Q: What is the target, and where does the binder sit on it?

A: It is a DUF1127 domain-containing protein from Acuticoccus, possibly a single domain of it. The binder, a nanobody, sits against several helices and a short loop. All structures and effects on binding here come from computation, not experiment.

Q: The target's sequence is: MTTNTTVARSRGTSILGAIAQKLRHAYTIRRRRAAFARMLNLDHHVLEDIGLTRADIYWGMSLPLEENAAVVVRNKRIADRRYGR

The starting nanobody is: DVQLVESGGGVVQPGGSLRLSCVASGYTIKDNANGWYRQAPGKEREKVAHINIYGRIFYADSAKGRFTISRDESKNTVYLQMNSLRPEDTAAYYCRAFDLDDFPAYWGQGTLVTVSS

Co-folded model of the target and the binder:
């Protein structure tokens, strides 16, 4: 018998559990976007130290709310450097 | 709960060396920005060195050629190697971290560096 066979406990998503999960998700993505947007309040020198511009932040804020703007902006800048564009 | 704990400060003679450490907990240093600041008595806190989210490193003019910032992601630790220390390097040194996934910026408690003969 293997010790690594994990049967995910069937946690039967009740109607109340499904509602709670959707609410947690909504809070998470909204809080995350709000945190990303607060970087507009930073001095440009601080943004430069982080590695972002105000244009990066505005572009990230335009993404669908379900997207993690910080991750998407970070990955775009990494890809741009790798390909020289 | 993010915490940054600095250590490695102390008293050293001019020309000496110290290595500062900043151990992070509740926060992963990989793919985030980190830096070292310092504050001498009666002065404003100033930047010493930074690593941005892409790993690009910046030094203040006063630190170039003498200080080296680095990090060890496996230990979740940021370092500042300080060589050729001068009396004007005397200050409290602070680690700063930026968490882009759930921003805010964080500060450590500080570690005191005294350079005197």
């Amino acid at each position: 018998m293997t010790t690594n066979t994990t049967v995910a406990r069937s946690r039967g998503t009740s109607i109340l559990g499904a509602i709670a999960q959707k609410l947690r998700h909504a809070y998470t993505i909204r809080r995350r976007r709000a945190a990303f947007a607060r970087m507009l309040n930073l001095d440009h020198h601080v943004l430069e130290d982080i590695g972002l511009t105000r244009a990066d932040i505005y572009w990230g804020m335009s993404l669908p709310l379900e997207e993690n703007a910080a991750v998407v902006v970070r990955n775009k800048r990494i890809a741009d450097r790798r390909y020289g564009r | 709960d993010v915490q940054l704990v600095e250590s490695g400060g102390g008293v050293v003679q001019p020309g000496g060396s110290l290595r500062l450490s900043c151990v992070a907990s509740g926060y992963t240093i990989k793919d985030n920005a980190n830096g070292w600041y310092r504050q001498a008595p009666g002065k404003e806190r100033e930047k010493v060195a930074h690593i941005n989210i892409y790993g690009r490193i910046f030094y203040a003019d006063s630190a170039k050629g003498r200080f080296t910032i680095s990090r060890d992601e496996s230990k979740n630790t940021v370092y500042l190697q300080m060589n050729s220390l001068r009396p004007e390097d005397t200050a409290a040194y602070y680690c700063r971290a930026f968490d882009l996934d759930d921003f805010p910026a964080y500060w450590g408690q500080g570690t005191l560096v005294t350079v005197s003969s």

How do they meet?

A: Numbering runs sequentially along each chain, with no antibody scheme. The binder's CDR2 lies against target Asp49 to Leu52 and reaches target Arg74, Arg77 and Ile78. CDR3 covers target Met39, Leu42, Val46 and Ile50, while framework Lys47 forms a salt bridge with target Asp49.

Q: Each round mutates the running best, initially this nanobody. Do Asp101→Ser and Asp102→Met in CDR3 make a stronger binder or a weaker one?

A: Neither; predicted binding is about equivalent, so the starting design stays. Both aspartates only graze the target, near its Arg32 and Arg31 respectively, so there may be little to lose. The variant's placement is uncertain.

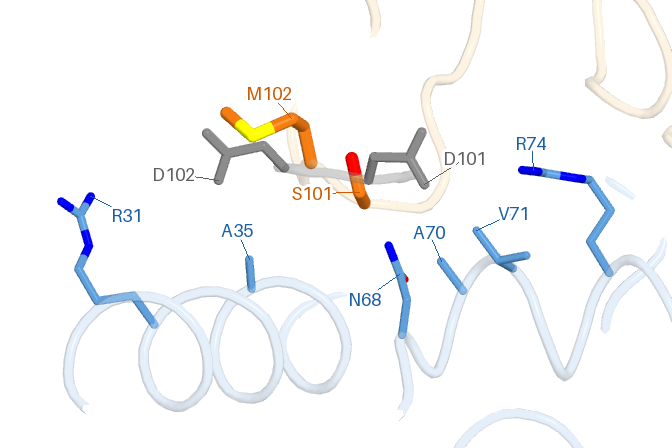
Asp101→Ser and Asp102→Met near target Arg31, Ala35 and Asn68, with old side chains gray, new ones orange and target residues blue. Throughout, dashed lines are the polar contacts of just the one model drawn; a bond that most other predictions lack is treated as absent in the text.

Q: With Asp101→Glu and Pro104→Glu, does the binder become less sticky?

A: No, it is predicted to be stickier, and this becomes the running best. Neither glutamate holds a steady contact, but the pose shifts. Binder Phe98 trades target Val46 for Met39 and Leu42, and binder Phe103 trades target Leu42 for Phe36. The gain may come indirectly from reseating CDR3.

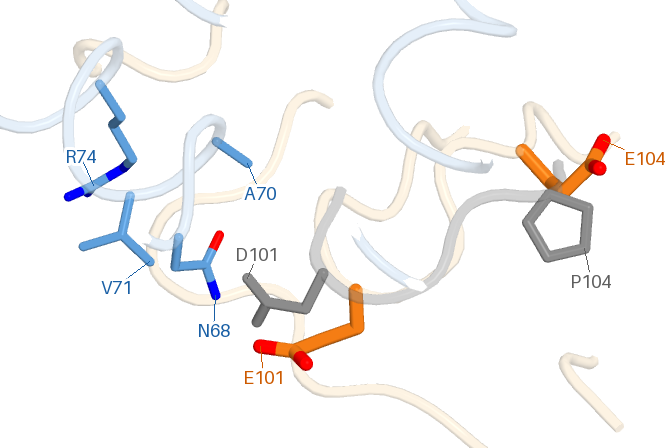
Asp101→Glu and Pro104→Glu, with target Asn68, Ala70, Val71 and Arg74.

Q: Before I order Ile53→Thr, Phe98→Ile, Leu100→Arg and Phe103→Ser together, is that better or worse?

A: Far worse in the prediction, with no reliable placement. In the running best, CDR2's Ile53 rests against target Ile50 and Leu52, and both phenylalanines meet target Met39. Shrinking these side chains or making them polar plausibly strips away hydrophobic contact, while Arg100 may be repelled by target Arg74.

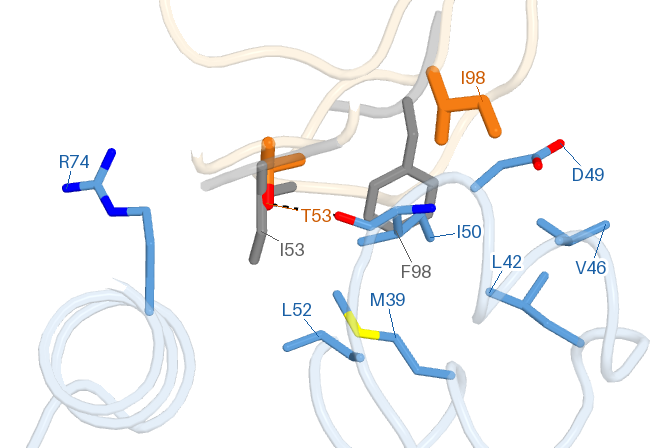
Ile53→Thr and Phe98→Ile, with target Met39, Leu42, Ile50 and Leu52.

Q: Which describes Ile53→Glu, Tyr54→His, Leu100→Gln and Phe103→Ile, stronger or weaker?

A: Much weaker, as modelled, and the new contacts are unresolved. Glu53 would bring a charge to target Ile50 and Leu52, where shedding water could be costly. Tyr54's fit against target Arg77 and Ile78 is also at stake, so no single mutation can be blamed.

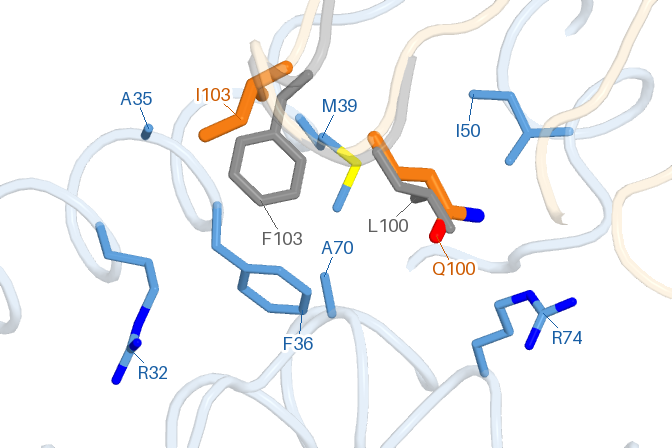
Phe103→Ile and Leu100→Gln, laid onto the earlier design's pose, with target Phe36, Met39, Ala70 and Arg74.

Q: Do Ala33→Arg, Tyr54→Phe and Phe103→Pro make it less sticky?

A: Yes, less sticky by prediction, with no clear pose. CDR1's Ala33 brushes target Asp49 and Ile50, where arginine may not fit. Proline could both bend CDR3 and give up Phe103's contact with target Ala35, Phe36 and Met39.

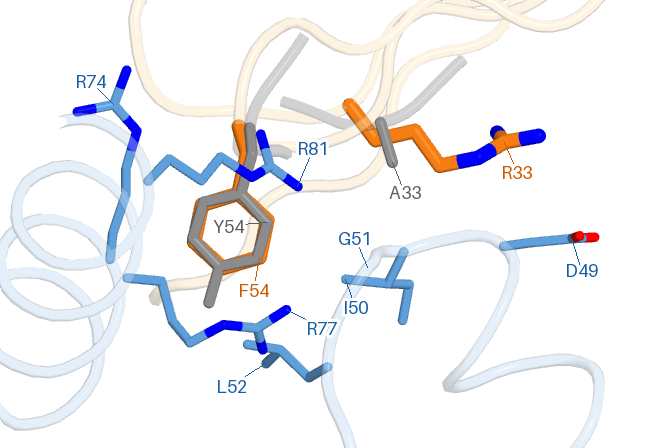
Tyr54→Phe and Ala33→Arg, with target Asp49, Ile50, Arg74 and Arg77.

Q: Would His50→Arg with Phe58→Ile in CDR2 be a better or worse order?

A: Neither; expected binding is about the same, and the running best stands. Binder Arg50 keeps histidine's contact with target Asp49 and adds a salt bridge, while position 58 makes no steady contact either way. An extra charge pair need not pay, perhaps because both partners must give up water.

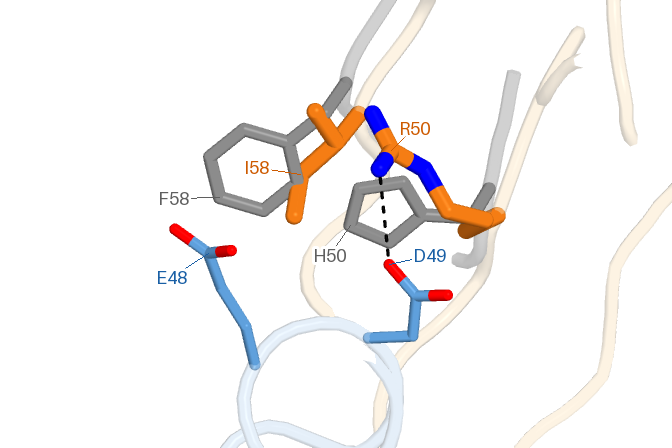
His50→Arg and Phe58→Ile, with target Glu48 and Asp49.

Q: Is the binder stronger or weaker with Tyr54→Phe, Arg56→Ser and Phe103→Glu?

A: Weaker, the prediction says, and it cannot be placed with confidence. Binder Arg56 has no steady contact to lose, and Phe54 drops only a hydroxyl. Glu103 is the likelier trouble, bringing a charge to the oily patch around target Phe36 and Met39.

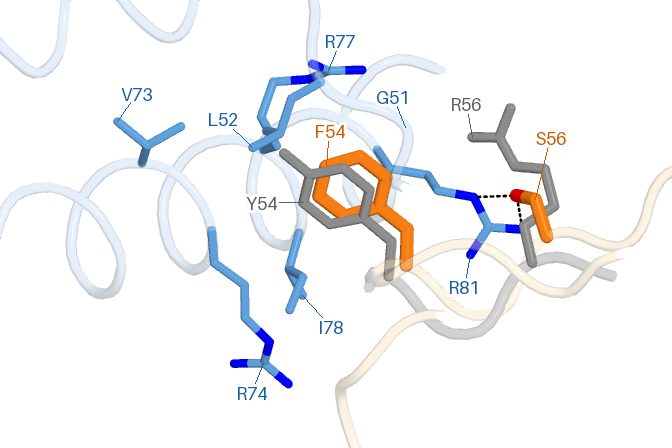
Tyr54→Phe and Arg56→Ser, with target Arg74, Arg77, Ile78 and Arg81.

Q: Does stickiness fall with Ile51→Leu, Asn52→Tyr and Phe103→Tyr?

A: Yes, computed binding falls, and the pose is uncertain. Binder Ile51 has no steady target contact, but Asn52 lies against target Gly51, where a large ring might crowd the loop. Tyr103 could also force a hydroxyl into the patch at target Phe36.

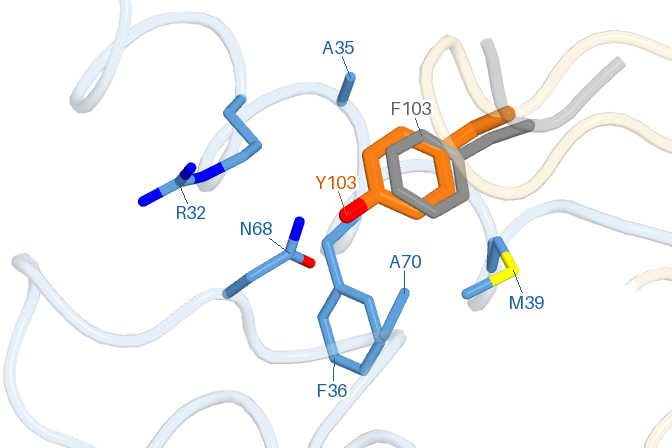
Phe103→Tyr, with target Ala35, Phe36, Met39 and Ala70.

Q: If I order Ala33→Thr, Ile53→Val, Arg56→Lys and Leu100→Phe, do I get better or worse binding?

A: Worse; predicted binding drops, without a dependable pose. Of the old residues, only Ile53 is firmly engaged, at target Ile50, Leu52 and Arg74. Added bulk at binder positions 33 and 100 might interfere, but the contacts do not settle the cause.

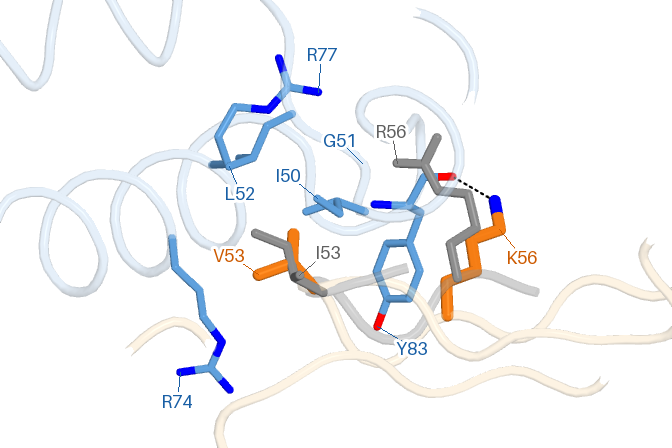
Ile53→Val and Arg56→Lys, with target Ile50, Leu52 and Arg74.

Q: Do Arg96→Tyr, Leu100→Ile and Phe103→Tyr, all in CDR3, give a stronger or weaker binder?

A: A weaker one, as computed, again without a settled pose. Binder Arg96 only skims target Val46, and Leu100 skims target Ala70 and Arg74. Tyr103 has now appeared in two weaker variants, which makes it suspect, though it never comes alone.

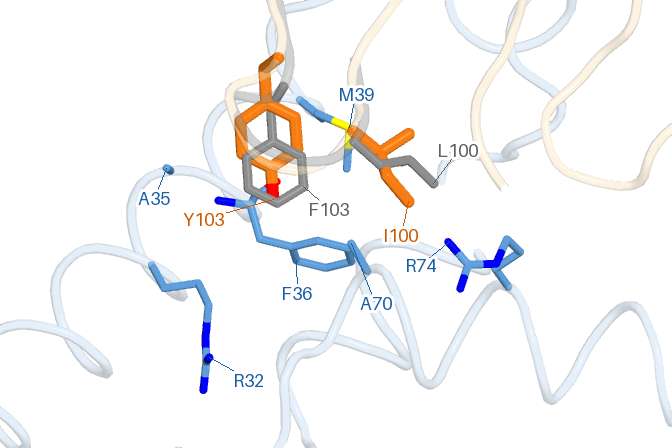
Phe103→Tyr and Leu100→Ile, with target Phe36, Met39, Ala70 and Arg74.

Q: Is the binder less sticky with His50→Phe, Tyr54→Leu and Phe103→Asn?

A: No, it is modelled as stickier and becomes the running best. Binder Phe50 still meets target Asp49, and Leu54 keeps only target Arg77 of tyrosine's partners. Asn103 stays against target Ala35 and Phe36 and hydrogen-bonds to the backbone of target Arg32, so a polar group may work here when it finds a partner. Binder Leu100 also gains target Val71 and a backbone hydrogen bond to target Asn68. The three mutations share the credit.

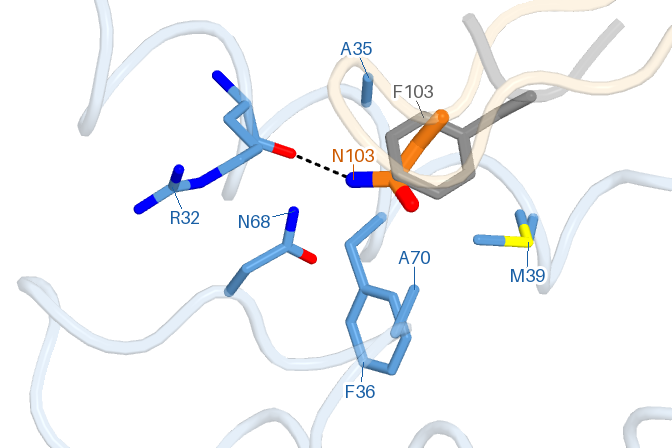
Phe103→Asn, with target Arg32, Ala35 and Phe36.

Q: Is Phe50→Arg, Ile53→Val and Phe58→Ile better or worse to order?

A: Neither; it is predicted to bind about equally and is not kept. Binder Arg50 again bridges to target Asp49 with no net gain for the variant. Val53 loses target Leu52 but preserves the backbone hydrogen bond to target Ile50, and Ile58 only brushes target Glu48 and Asp49.

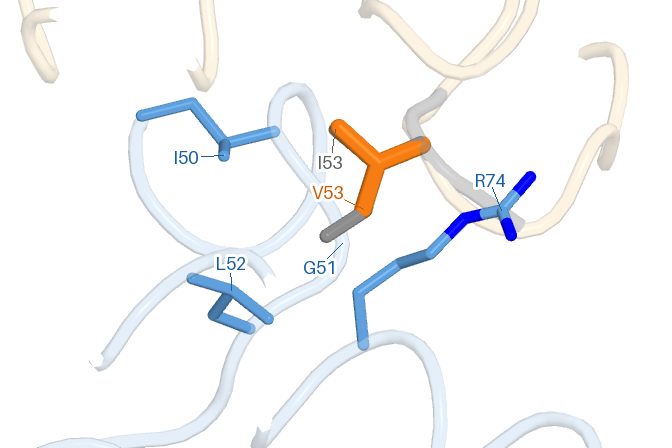
Ile53→Val, with target Ile50, Gly51, Leu52 and Arg74.

Q: Stronger or weaker with Asn103→Leu and Ala105→Phe?

A: Stronger in the prediction, and this is the new running best. Leu103 gives up the hydrogen bond to target Arg32 but adds target Met39 to Ala35 and Phe36. Where Ala105 had no steady contact, Phe105 reaches target Val46 and Ile50. Broader hydrophobic coverage probably outweighs the lost polar links, including binder Glu104's salt bridge with target Arg38.

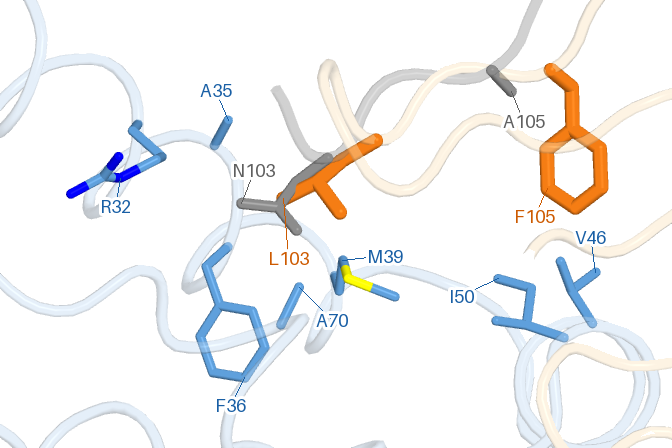
Asn103→Leu and Ala105→Phe, with target Phe36, Met39, Val46 and Ile50.

Q: Do Phe98→Leu and Leu103→Asn cost any stickiness?

A: No, expected stickiness is about equal, so the running best remains. Binder Leu98 meets target Met39 and Ile50 as phenylalanine does, and Asn103 recovers its bond to target Arg32, though Phe105 loses target Val46. This hints that Phe105 matters more than Leu103 in the previous gain, without isolating it.

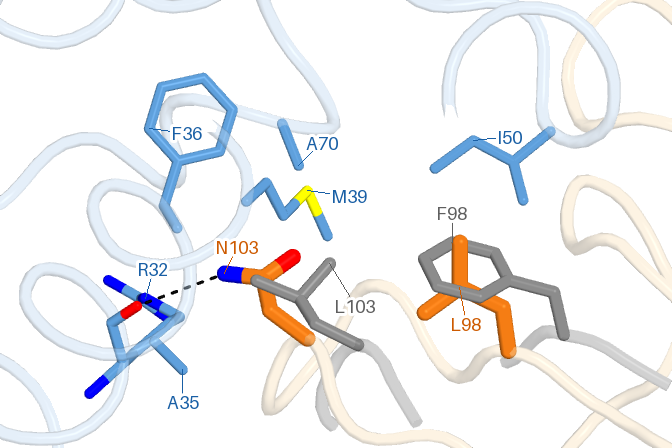
Leu103→Asn and Phe98→Leu, with target Arg32, Phe36, Met39 and Ile50.

Q: What about ordering Lys30→Asn, Ile53→Val, Arg56→Thr and Phe58→Ile: better or worse?

A: Better; predicted binding improves, and all four are carried forward. Thr56 hydrogen-bonds to target Arg81, where arginine had no steady contact, and Ile58 settles against target Glu48. Val53 keeps its backbone bond to target Ile50, while CDR1's Asn30, like the lysine, holds no contact. Binder Asp31 loses a salt bridge with target Arg74. Removing positive charges near an arginine-rich helix may help, especially as Val53 and Ile58 came with no gain earlier.

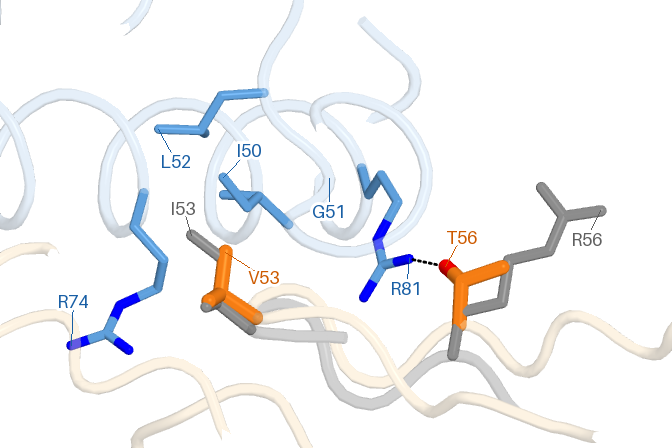
Ile53→Val and Arg56→Thr, with target Ile50, Leu52, Arg74 and Arg81.

Q: Do Val53→Tyr and Ile58→Val leave it stronger or weaker?

A: Neither; modelled binding is about equivalent, and the running best is unchanged. Tyr53 trades the backbone bond to target Ile50 for a hydrogen bond to target Gly51's backbone, and reaches target Ile78. The shorter Val58 loses target Glu48. Gains and losses appear to cancel.

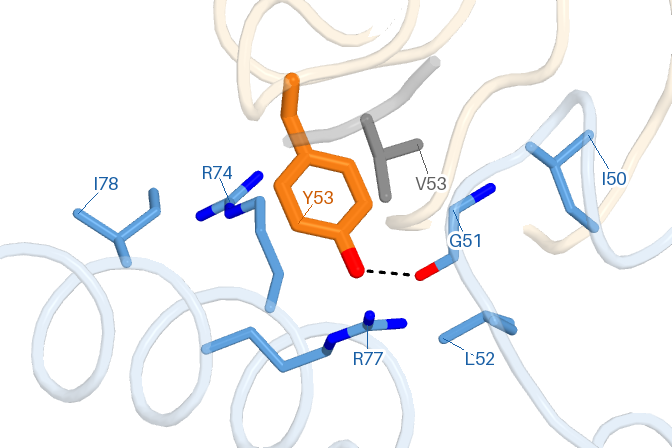
Val53→Tyr, with target Ile50, Gly51, Arg74 and Ile78.

Q: Which design is best overall?

A: The one completed by Lys30→Asn, Ile53→Val, Arg56→Thr and Phe58→Ile, which also carries Phe50, Leu54, Glu101, Leu103, Glu104 and Phe105. It is predicted to bind far better than the start, with a confidently modelled interface.

Its sequence is: DVQLVESGGGVVQPGGSLRLSCVASGYTINDNANGWYRQAPGKEREKVAFINVLGTIIYADSAKGRFTISRDESKNTVYLQMNSLRPEDTAAYYCRAFDLEDLEFYWGQGTLVTVSS

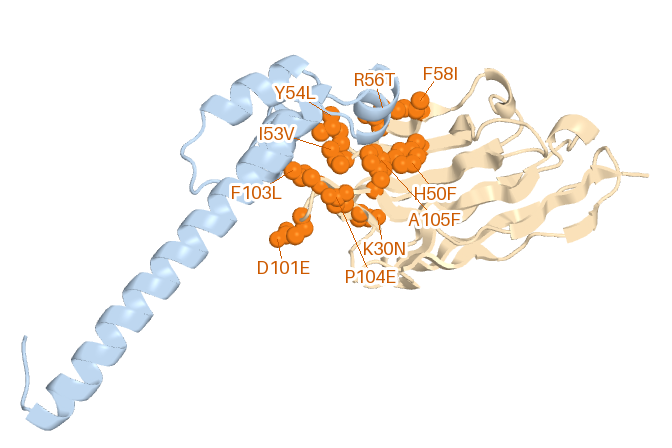
The final complex, with the target pale blue, the binder pale orange and side chains that differ from the start as orange spheres.

Q: What does this target want from a binder?

A: The predictions favor hydrophobic side chains around target Ile50, supplied by binder Val53, Phe98 and Phe105, with a backbone hydrogen bond from position 53. Binder Leu100 covers target Ala70 and Val71. Position 103 faces target Ala35, Phe36 and Met39, and suits leucine or a hydrogen-bonded asparagine.

Around that core, they favor binder Tyr37 and Lys47 as polar partners for target Asp49, Phe50 and Ile58 against target Asp49 and Glu48, and uncharged Leu54 and Thr56 toward target Arg77 and Arg81.

Variants with arginine at binder position 50 show no predicted gain. The predictions disfavor polar replacements at 53, extra bulk at 33 or 52, replacing Leu100, and serine, isoleucine, proline, glutamate or tyrosine at 103. Those mutations all come in groups, so each warning is tentative.